A lone phenylalanine sits among the leucines and charged side chains of a helical site on the target, a DUF1476 domain-containing protein from Rhizobiaceae. The binder is a nanobody. All structures and binding effects here are computed predictions, with no experiment behind them.

Target sequence: MNALKLRANAHEIGYALDEKNQFLASARRNKRLGQWAGEMLGKSDVDAYADAVVLSGLERHNGEFAHIRRDFDSAGVGVSDEDIHSQMSNMLRDVLLEMRKV

Starting nanobody: QVQLQESGGGLVQAGGSLRLSCAASGSIDNILFMGWYRQAPGKLRELVAAIIFDELPVYADSVKGRFTISRDNAKNTVYLQMNSLKAEDTAVYYCNARGVSRGKKYNYWGQGTQVTVSS

This is the structural model for those sequences.
């Protein structure tokens, strides 16, 4: 087998696994983010709210943030954009640490 | 490439049930999301139900409690069990699969299957 071909195939597989992990980490982070936001909004079904936030992130870039921002504004929940982004960063770090231990 | 084969649509009376199936083939190890959208005449396509990570079902509020999404991992097939059907459920239902292949994100659609609910 050609050594160059082996390296190209390994790179492609490694790249696909990196994209898969990014997709999974983002979705898992958004579930946690939606749970947090649902609690802040006083939702009776926090898991259903979190599912809607995950779906918003799957539909468009930054959809999860826009979903929560809209609902916080509508409900008068006084959480700043900076605080939401801090939650998003902290939750992503936690998700990545959990995935790395597998 | 992922190919999606839909089945199970048809005509049913209000209050009745249908089960939709969507079989995925091709680069299926990279599918991270499978689900169903629907589009009624004159309306935008809307999410009905999806499975994320083979473990997390999500539902639109309009169908929660009436529809159940499930996946058969051995067949790489997702099912939508639709109970207590209403006239407003009339639409073309599209299977959707999302994931990553060869470093690119992908979003595949089936051709759609008609569901018609009559009174």
């Amino acid at each position: 087998m050609n050594a160059l071909k082996l390296r190209a195939n390994a790179h492609e597989i490694g790249y696909a696994l990196d994209e898969k992990n990014q997709f999974l980490a983002s979705a898992r982070r958004n579930k946690r983010l939606g749970q947090w936001a649902g609690e802040m909004l006083g939702k009776s079904d926090v898991d259903a709210y979190a599912d809607a936030v995950v779906l918003s992130g799957l539909e468009r870039h930054n959809g999860e943030f826009a979903h929560i921002r809209r609902d916080f504004d509508s409900a008068g929940v006084g959480v700043s954009d900076e605080d939401i982004h801090s939650q998003m960063s902290n939750m992503l770090r936690d998700v990545l640490l959990e995935m790395r231990k597998v | 490439q992922v190919q999606l084969q839909e089945s199970g649509g048809g005509l049913v009376q209000a209050g009745g049930s249908l089960r939709l199936s969507c079989a995925a083939s091709g680069s299926i190890d990279n599918i991270l999301f499978m689900g169903w959208y629907r589009q009624a005449p004159g309306k935008l396509r809307e999410l009905v139900a999806a499975i994320i990570f083979d473990e997390l079902p999500v539902y639109a509020d309009s169908v929660k409690g009436r529809f159940t999404i499930s996946r058969d991992n051995a067949k790489n097939t997702v099912y939508l069990q639709m109970n207590s059907l209403k006239a407003e459920d009339t639409a073309v239902y599209y299977c959707n699969a999302r994931g990553v292949s060869r470093g690119k994100k992908y979003n595949y659609w089936g051709q759609g299957t008609q569901v018609t609910v009559s009174s």

Numbering is sequential along each chain, not by an antibody scheme. All mutations are in the binder.

Problem: How does Phe33His + Ile52Pro + Arg98Glu compare with the starting design?

Solution: It scores below the start, with no reliable pose. Originally, binder Phe33 in CDR1 rests on target Phe23 and Leu58, and Ile52 in CDR2 also meets Leu58. Arg98 in CDR3 hydrogen-bonds to that leucine's backbone and forms a salt bridge with target Glu59. Lost nonpolar packing and a reversed charge could both contribute.

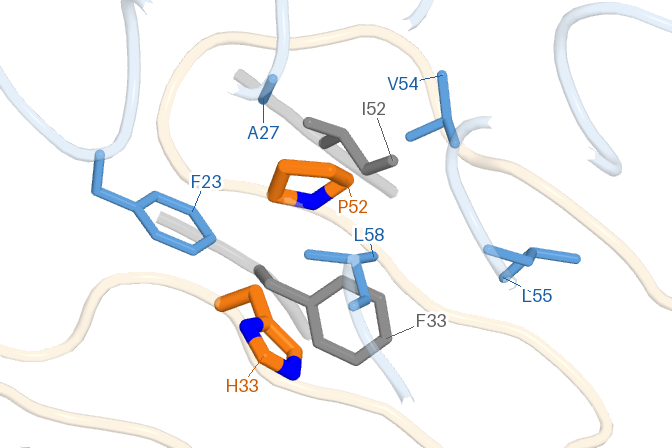
Ile52Pro and Phe33His near target Phe23 and Leu58, with old side chains gray, new ones orange and target residues blue. In every panel, a dashed line is a polar contact in that particular model; the description keeps to bonds found in a majority of the models.

Problem: What does Phe53Val + Val100Trp + Lys105His do?

Solution: Computed binding holds level, so the start remains the running best. In CDR2, Val53 reaches target Lys20 and Phe23 as well as Leu24, which the phenylalanine already met. In CDR3, position 100 still lies against target Glu19, and position 105 still grazes it.

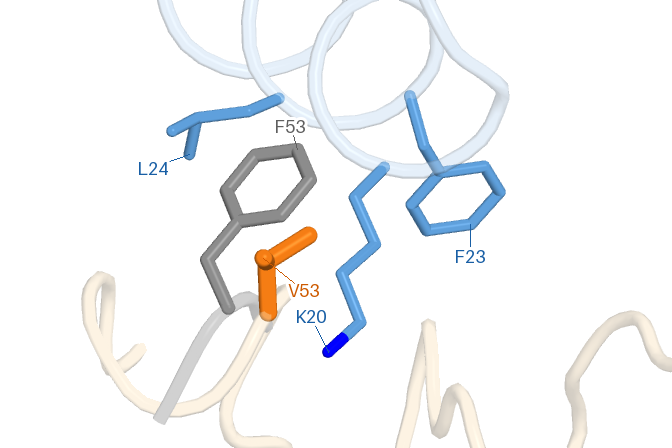
Phe53Val beside target Lys20, Phe23 and Leu24, with the old binder laid onto the new pose.

Problem: How does Leu32Asp + Leu56Tyr + Arg102Trp fare?

Solution: It is predicted to destabilize the complex, and its placement is uncertain. Binder Leu32 lay against target Lys20 and Phe23, Arg102 paired with target Glu12, and Leu56 had no lasting contact. Putting a carboxylate beside an aromatic ring while removing a salt bridge may explain the drop.

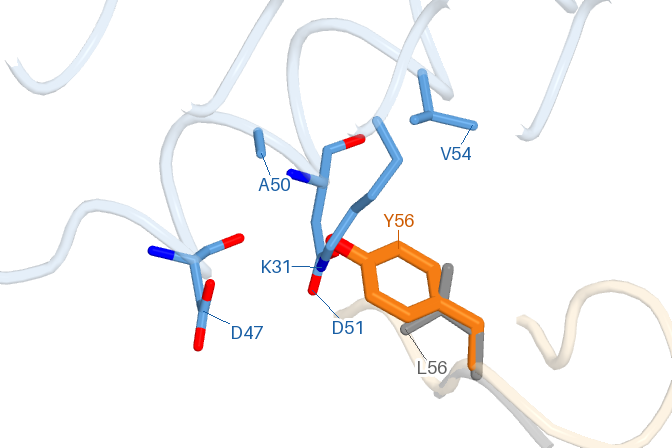
Leu56Tyr laid onto the earlier pose, near target Lys31, Asp51 and Val54.

Problem: Which way does Val58Ile + Gly103Glu move the prediction?

Solution: Computed binding goes down, and no dependable pose emerges. Binder Val58 touched target Leu55, while Gly103 brushed target Tyr15 and Glu19. Isoleucine might crowd the helix, or the new glutamate might repel Glu19.

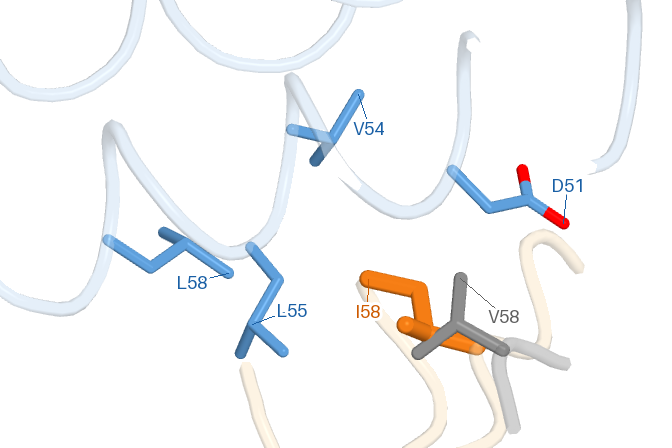
Val58Ile near target Asp51, Val54, Leu55 and Leu58.

Problem: What follows from Phe33Asp + Gly103Phe?

Solution: The variant scores below the running best and cannot be placed with confidence. Aspartate seems a poor substitute for a ring lying on target Phe23 and Leu58, since burying charge is costly. Phenylalanine also adds bulk where glycine only skimmed the target.

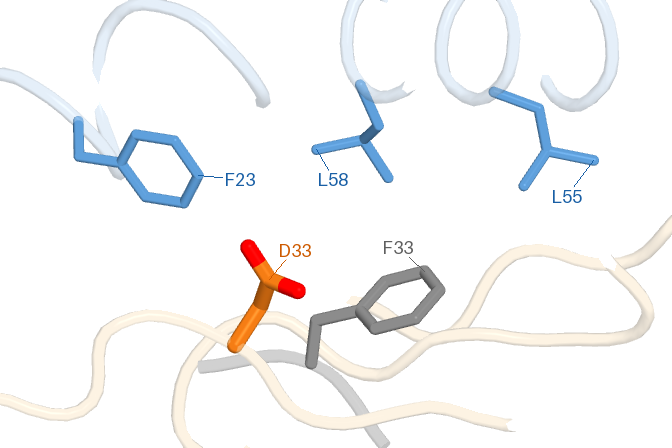
Phe33Asp with target Phe23, Leu55 and Leu58.

Problem: Where does Phe53Tyr + Val100His + Gly103Ser land?

Solution: It scores about even and is not kept. Binder position 53 shifts from target Leu24 to Lys20, His100 keeps the contact with target Glu19, and Ser103 has no steady partner. The binder's Tyr59 gains a backbone hydrogen bond to target Asp51, perhaps offset by binder Lys64 nearing the like-charged target Lys31.

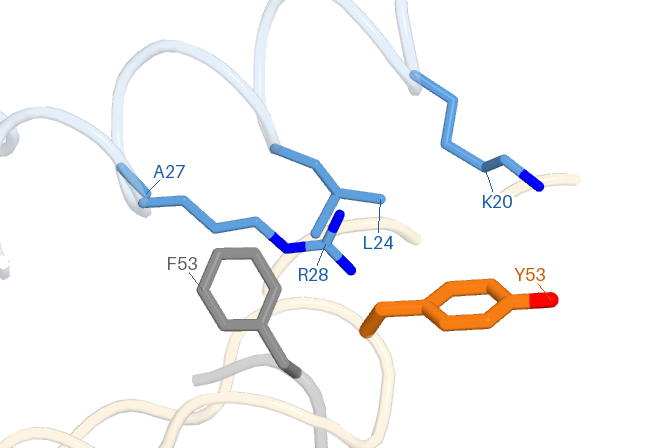
Phe53Tyr near target Lys20, Leu24, Ala27 and Arg28.

Problem: What is the effect of Asp29Val + Leu32Ile + Arg98His?

Solution: Computed binding hardly moves, and the start stays. Binder position 29 remains out of contact, Ile32 keeps target Phe23 but leaves Lys20, and His98 loses the arginine's bonds. A new salt bridge from binder Glu55 to target Lys20 may compensate.

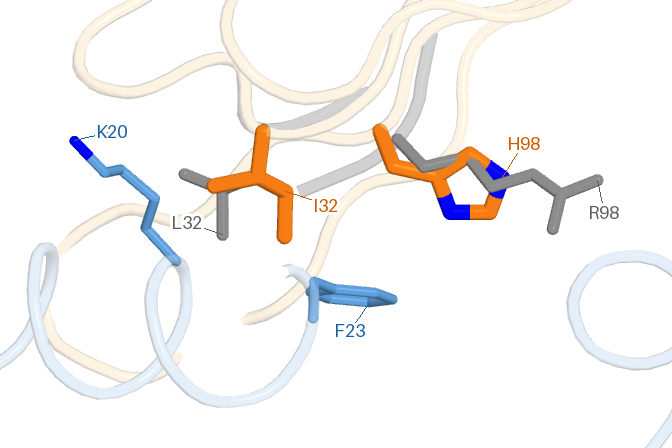
Leu32Ile and Arg98His with target Lys20 and Phe23, the old binder laid onto the new pose.

Problem: How does the complex respond to Phe33Met + Phe53Gly + Pro57Ile?

Solution: Computed binding goes up sharply, and this becomes the running best. Met33, flexible and nonpolar, keeps the packing against target Phe23 and Leu58. Gly53 now only grazes target Leu24, while Ile57 lightly touches target Lys31 as well as Asp51. Binder Ile52 leaves Leu58, but the backbones of binder Tyr59 and Arg102 gain hydrogen bonds to target Asp51 and Glu19, respectively. Adding glycine and removing proline may let CDR2 settle differently, though no single mutation can take the credit.

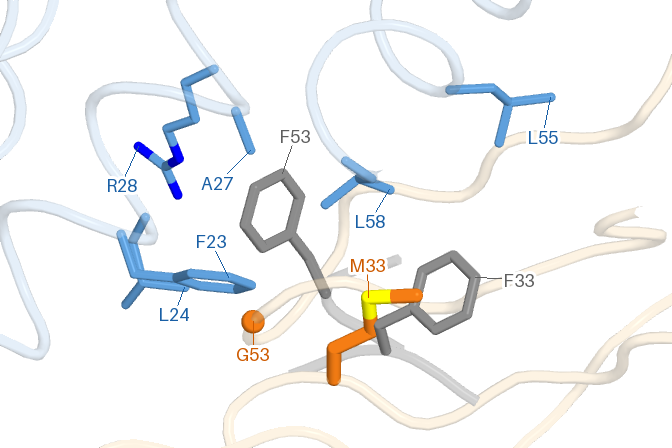
Phe33Met and Phe53Gly near target Phe23, Leu24, Ala27 and Leu58.

Problem: What happens with Leu32Gln + Val58Met?

Solution: The pair scores far below the running best. Gln32 keeps target Lys20 and Phe23 and adds a hydrogen bond to the backbone of target Glu19. Met58 meets target Asp51, Val54 and Leu55, as valine does in the running best. Elsewhere, binder Leu56, Lys64 and Val100 each lose some packing, so the polar or the longer side chain may unsettle the fit.

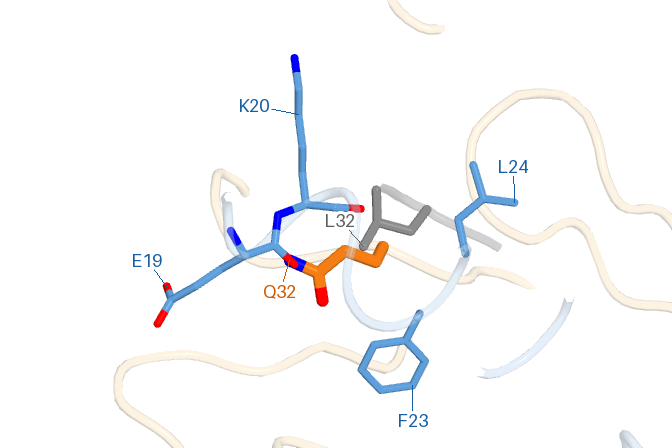
Leu32Gln among target Glu19, Lys20, Phe23 and Leu24.

Problem: How does Ile57Asn + Arg98Trp compare?

Solution: It is predicted to destabilize the complex greatly. Binder position 57 keeps its faint contacts, but Trp98 gives up the salt bridge to target Glu59 and the hydrogen bond to target Leu58, which it merely brushes. That loss may matter here, although the earlier His98 variant absorbed a similar one.

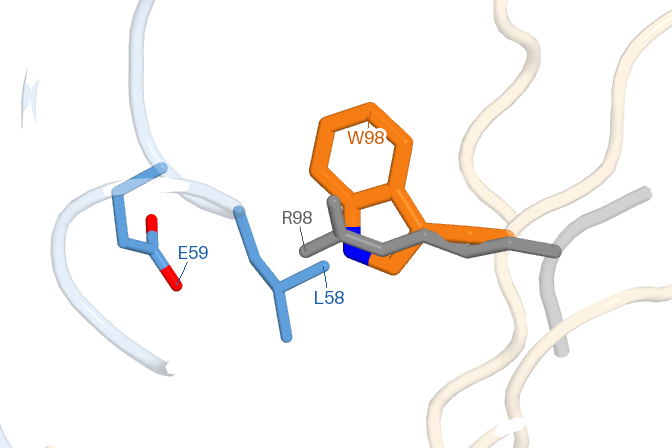
Arg98Trp beside target Leu58 and Glu59.

Problem: What comes of Ile52His + Ser101Lys?

Solution: Computed binding goes down steeply, leaving no trustworthy pose. Binder Ile52 sat on target Ala27, and Ser101 just reached target Glu19. A polar ring may fit poorly against that small nonpolar side chain, but the lysine's effect cannot be separated out.

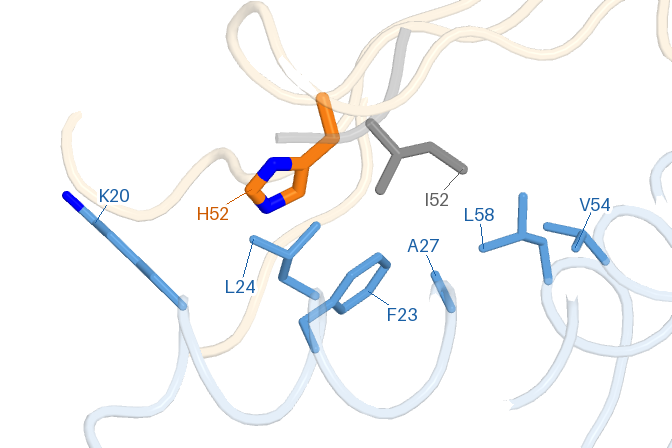
Ile52His near target Phe23, Leu24, Ala27 and Leu58.

Problem: Where does Met33Trp + Arg102Lys rank?

Solution: It scores far below the running best. Trp33 holds target Leu58 but loses Phe23, while Lys102 preserves the backbone hydrogen bond to target Glu19. A salt bridge between binder Lys64 and target Asp47 also disappears. The indole may be too bulky for methionine's place.

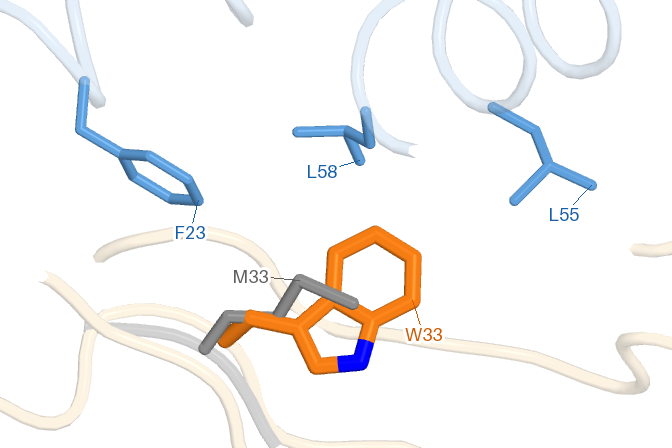
Met33Trp with target Phe23, Leu55 and Leu58.

Problem: What does Leu32Phe + Leu56Trp + Arg98Val change?

Solution: The set is predicted to destabilize the complex strongly. Phe32 keeps the leucine's partners, and Trp56 adds target Val54 to Ala27, Arg28 and Lys31. However, Val98 makes no steady contact, binder Tyr37 loses its hydrogen bond to target Glu59, and binder Met33 leaves target Phe23. The larger rings apparently do not make up for these losses.

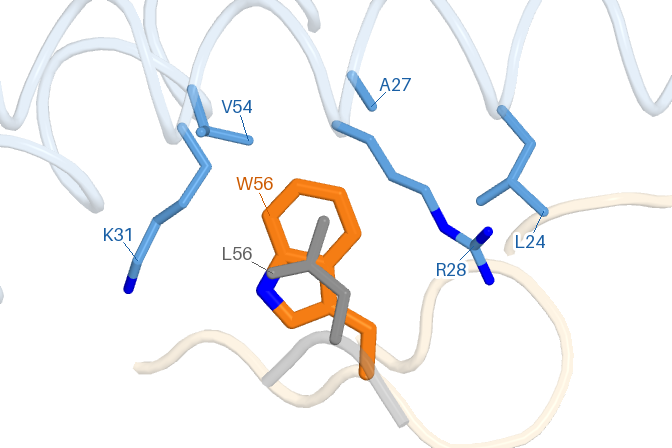
Leu56Trp near target Ala27, Arg28, Lys31 and Val54.

Problem: How does Val58Ala + Lys105Arg fare?

Solution: It scores above the running best and replaces it. Ala58 still meets target Asp51, Val54 and Leu55, while position 105 has no steady contact before or after. The binder's framework Leu47 gains target Leu58 and Glu59, and its Ile52 gains Phe23. Some contacts go, including binder Met33 with target Leu58 and binder Arg102 with target Glu19. The smaller alanine may allow closer seating, though it is not tested alone.

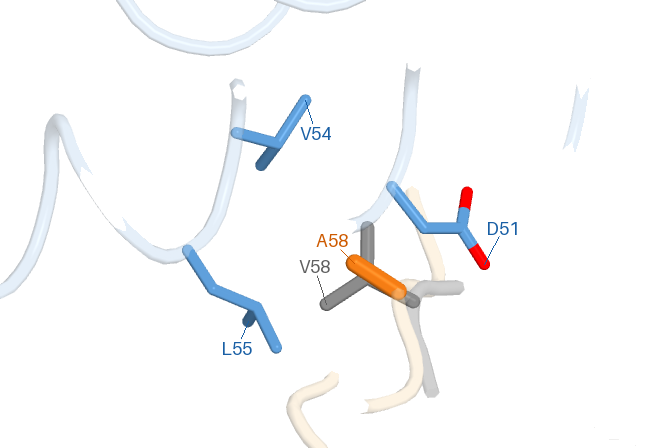
Val58Ala facing target Asp51, Val54 and Leu55.

Problem: Which way does Leu56Phe + Lys104Thr go?

Solution: Computed binding goes down by a wide margin. Phe56 retains target Ala27, Arg28 and Lys31, and Thr104 loses a faint touch on target Glu19. Binder Ala58 parts from target Val54, and binder Tyr59 loses its bond to target Asp51. The rigid ring may displace this stretch of CDR2, and removing a positive charge near Glu19 could also cost.

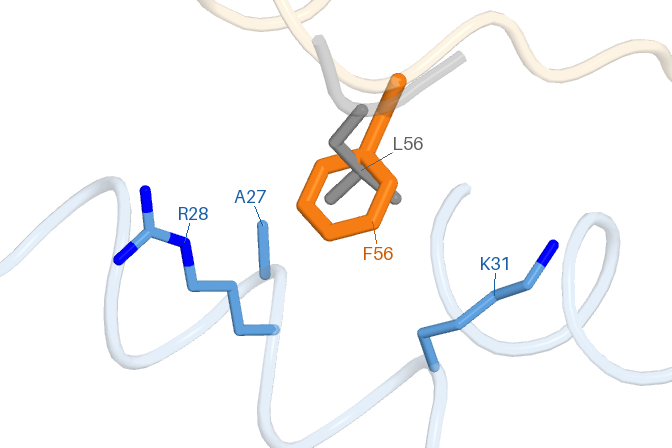
Leu56Phe against target Ala27, Arg28 and Lys31.

Problem: What is predicted for Tyr59Lys + Ser101Gly?

Solution: The variant scores below the running best. Lys59 keeps the backbone hydrogen bond to target Asp51, and Gly101 forms one with target Glu19, which serine only grazed. These contacts do not explain the decline.

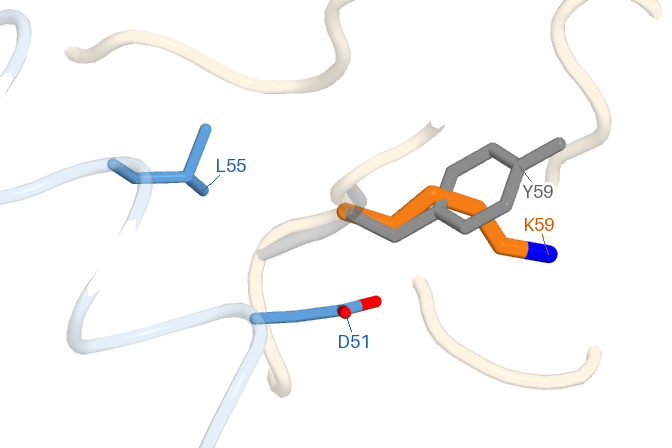
Tyr59Lys near target Asp51 and Leu55.

Problem: What does Met34Thr + Ser101Asn do?

Solution: Computed binding is essentially unchanged, and the running best stands. Binder position 34 has no steady contact either way, and Asn101 loses a light touch on target Glu19. Shifts elsewhere may cancel, as binder Asp54 pairs with target Lys20 while binder Leu56 leaves target Lys31.

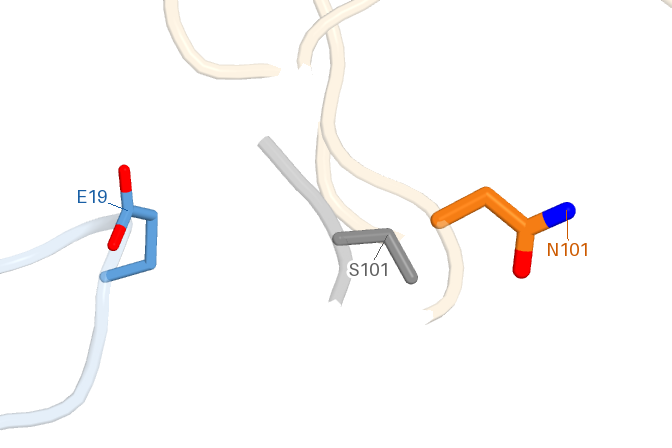
Ser101Asn near target Glu19.

The overall best design carries Phe33Met + Phe53Gly + Pro57Ile + Val58Ala + Lys105Arg. It scores far above the start, and its interface is predicted with confidence.

Final nanobody: QVQLQESGGGLVQAGGSLRLSCAASGSIDNILMMGWYRQAPGKLRELVAAIIGDELIAYADSVKGRFTISRDNAKNTVYLQMNSLKAEDTAVYYCNARGVSRGKRYNYWGQGTQVTVSS

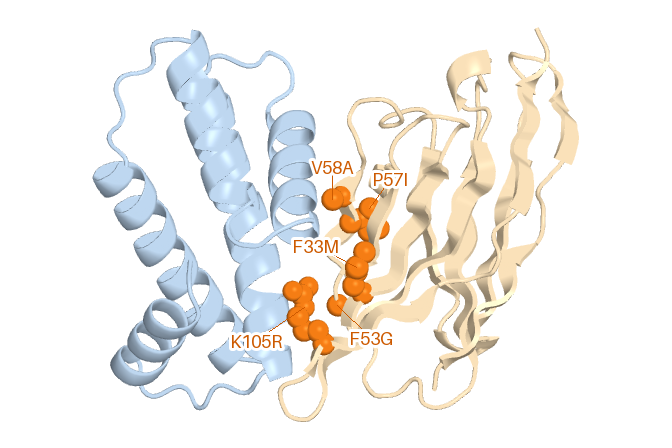
The whole final complex, with the target pale blue, the binder pale orange and the side chains that differ from the start as orange spheres.

The predictions favor modestly sized nonpolar side chains against this target's helices. Binder Leu32, Met33 and Ile52 surround target Phe23, binder Leu56 lies along Ala27, Arg28 and Lys31, and binder Leu47 and a small Ala58 cover the patch around Leu55. Position 53 needs no large side chain. Polar contacts complete the interface: binder Tyr37 and Arg98 with target Glu59, binder Lys64 and the Tyr59 backbone with target Asp51, and the CDR3 backbone with target Glu19.

Because the mutations come in groups, advice on any one position is an inference. The predictions lean against aspartate or glutamine at binder position 32, histidine, aspartate or tryptophan at 33, and proline or histidine at 52. They also disfavor aromatic rings at 56 and anything larger than valine at 58. At 98, they favor keeping the arginine that pairs with target Glu59.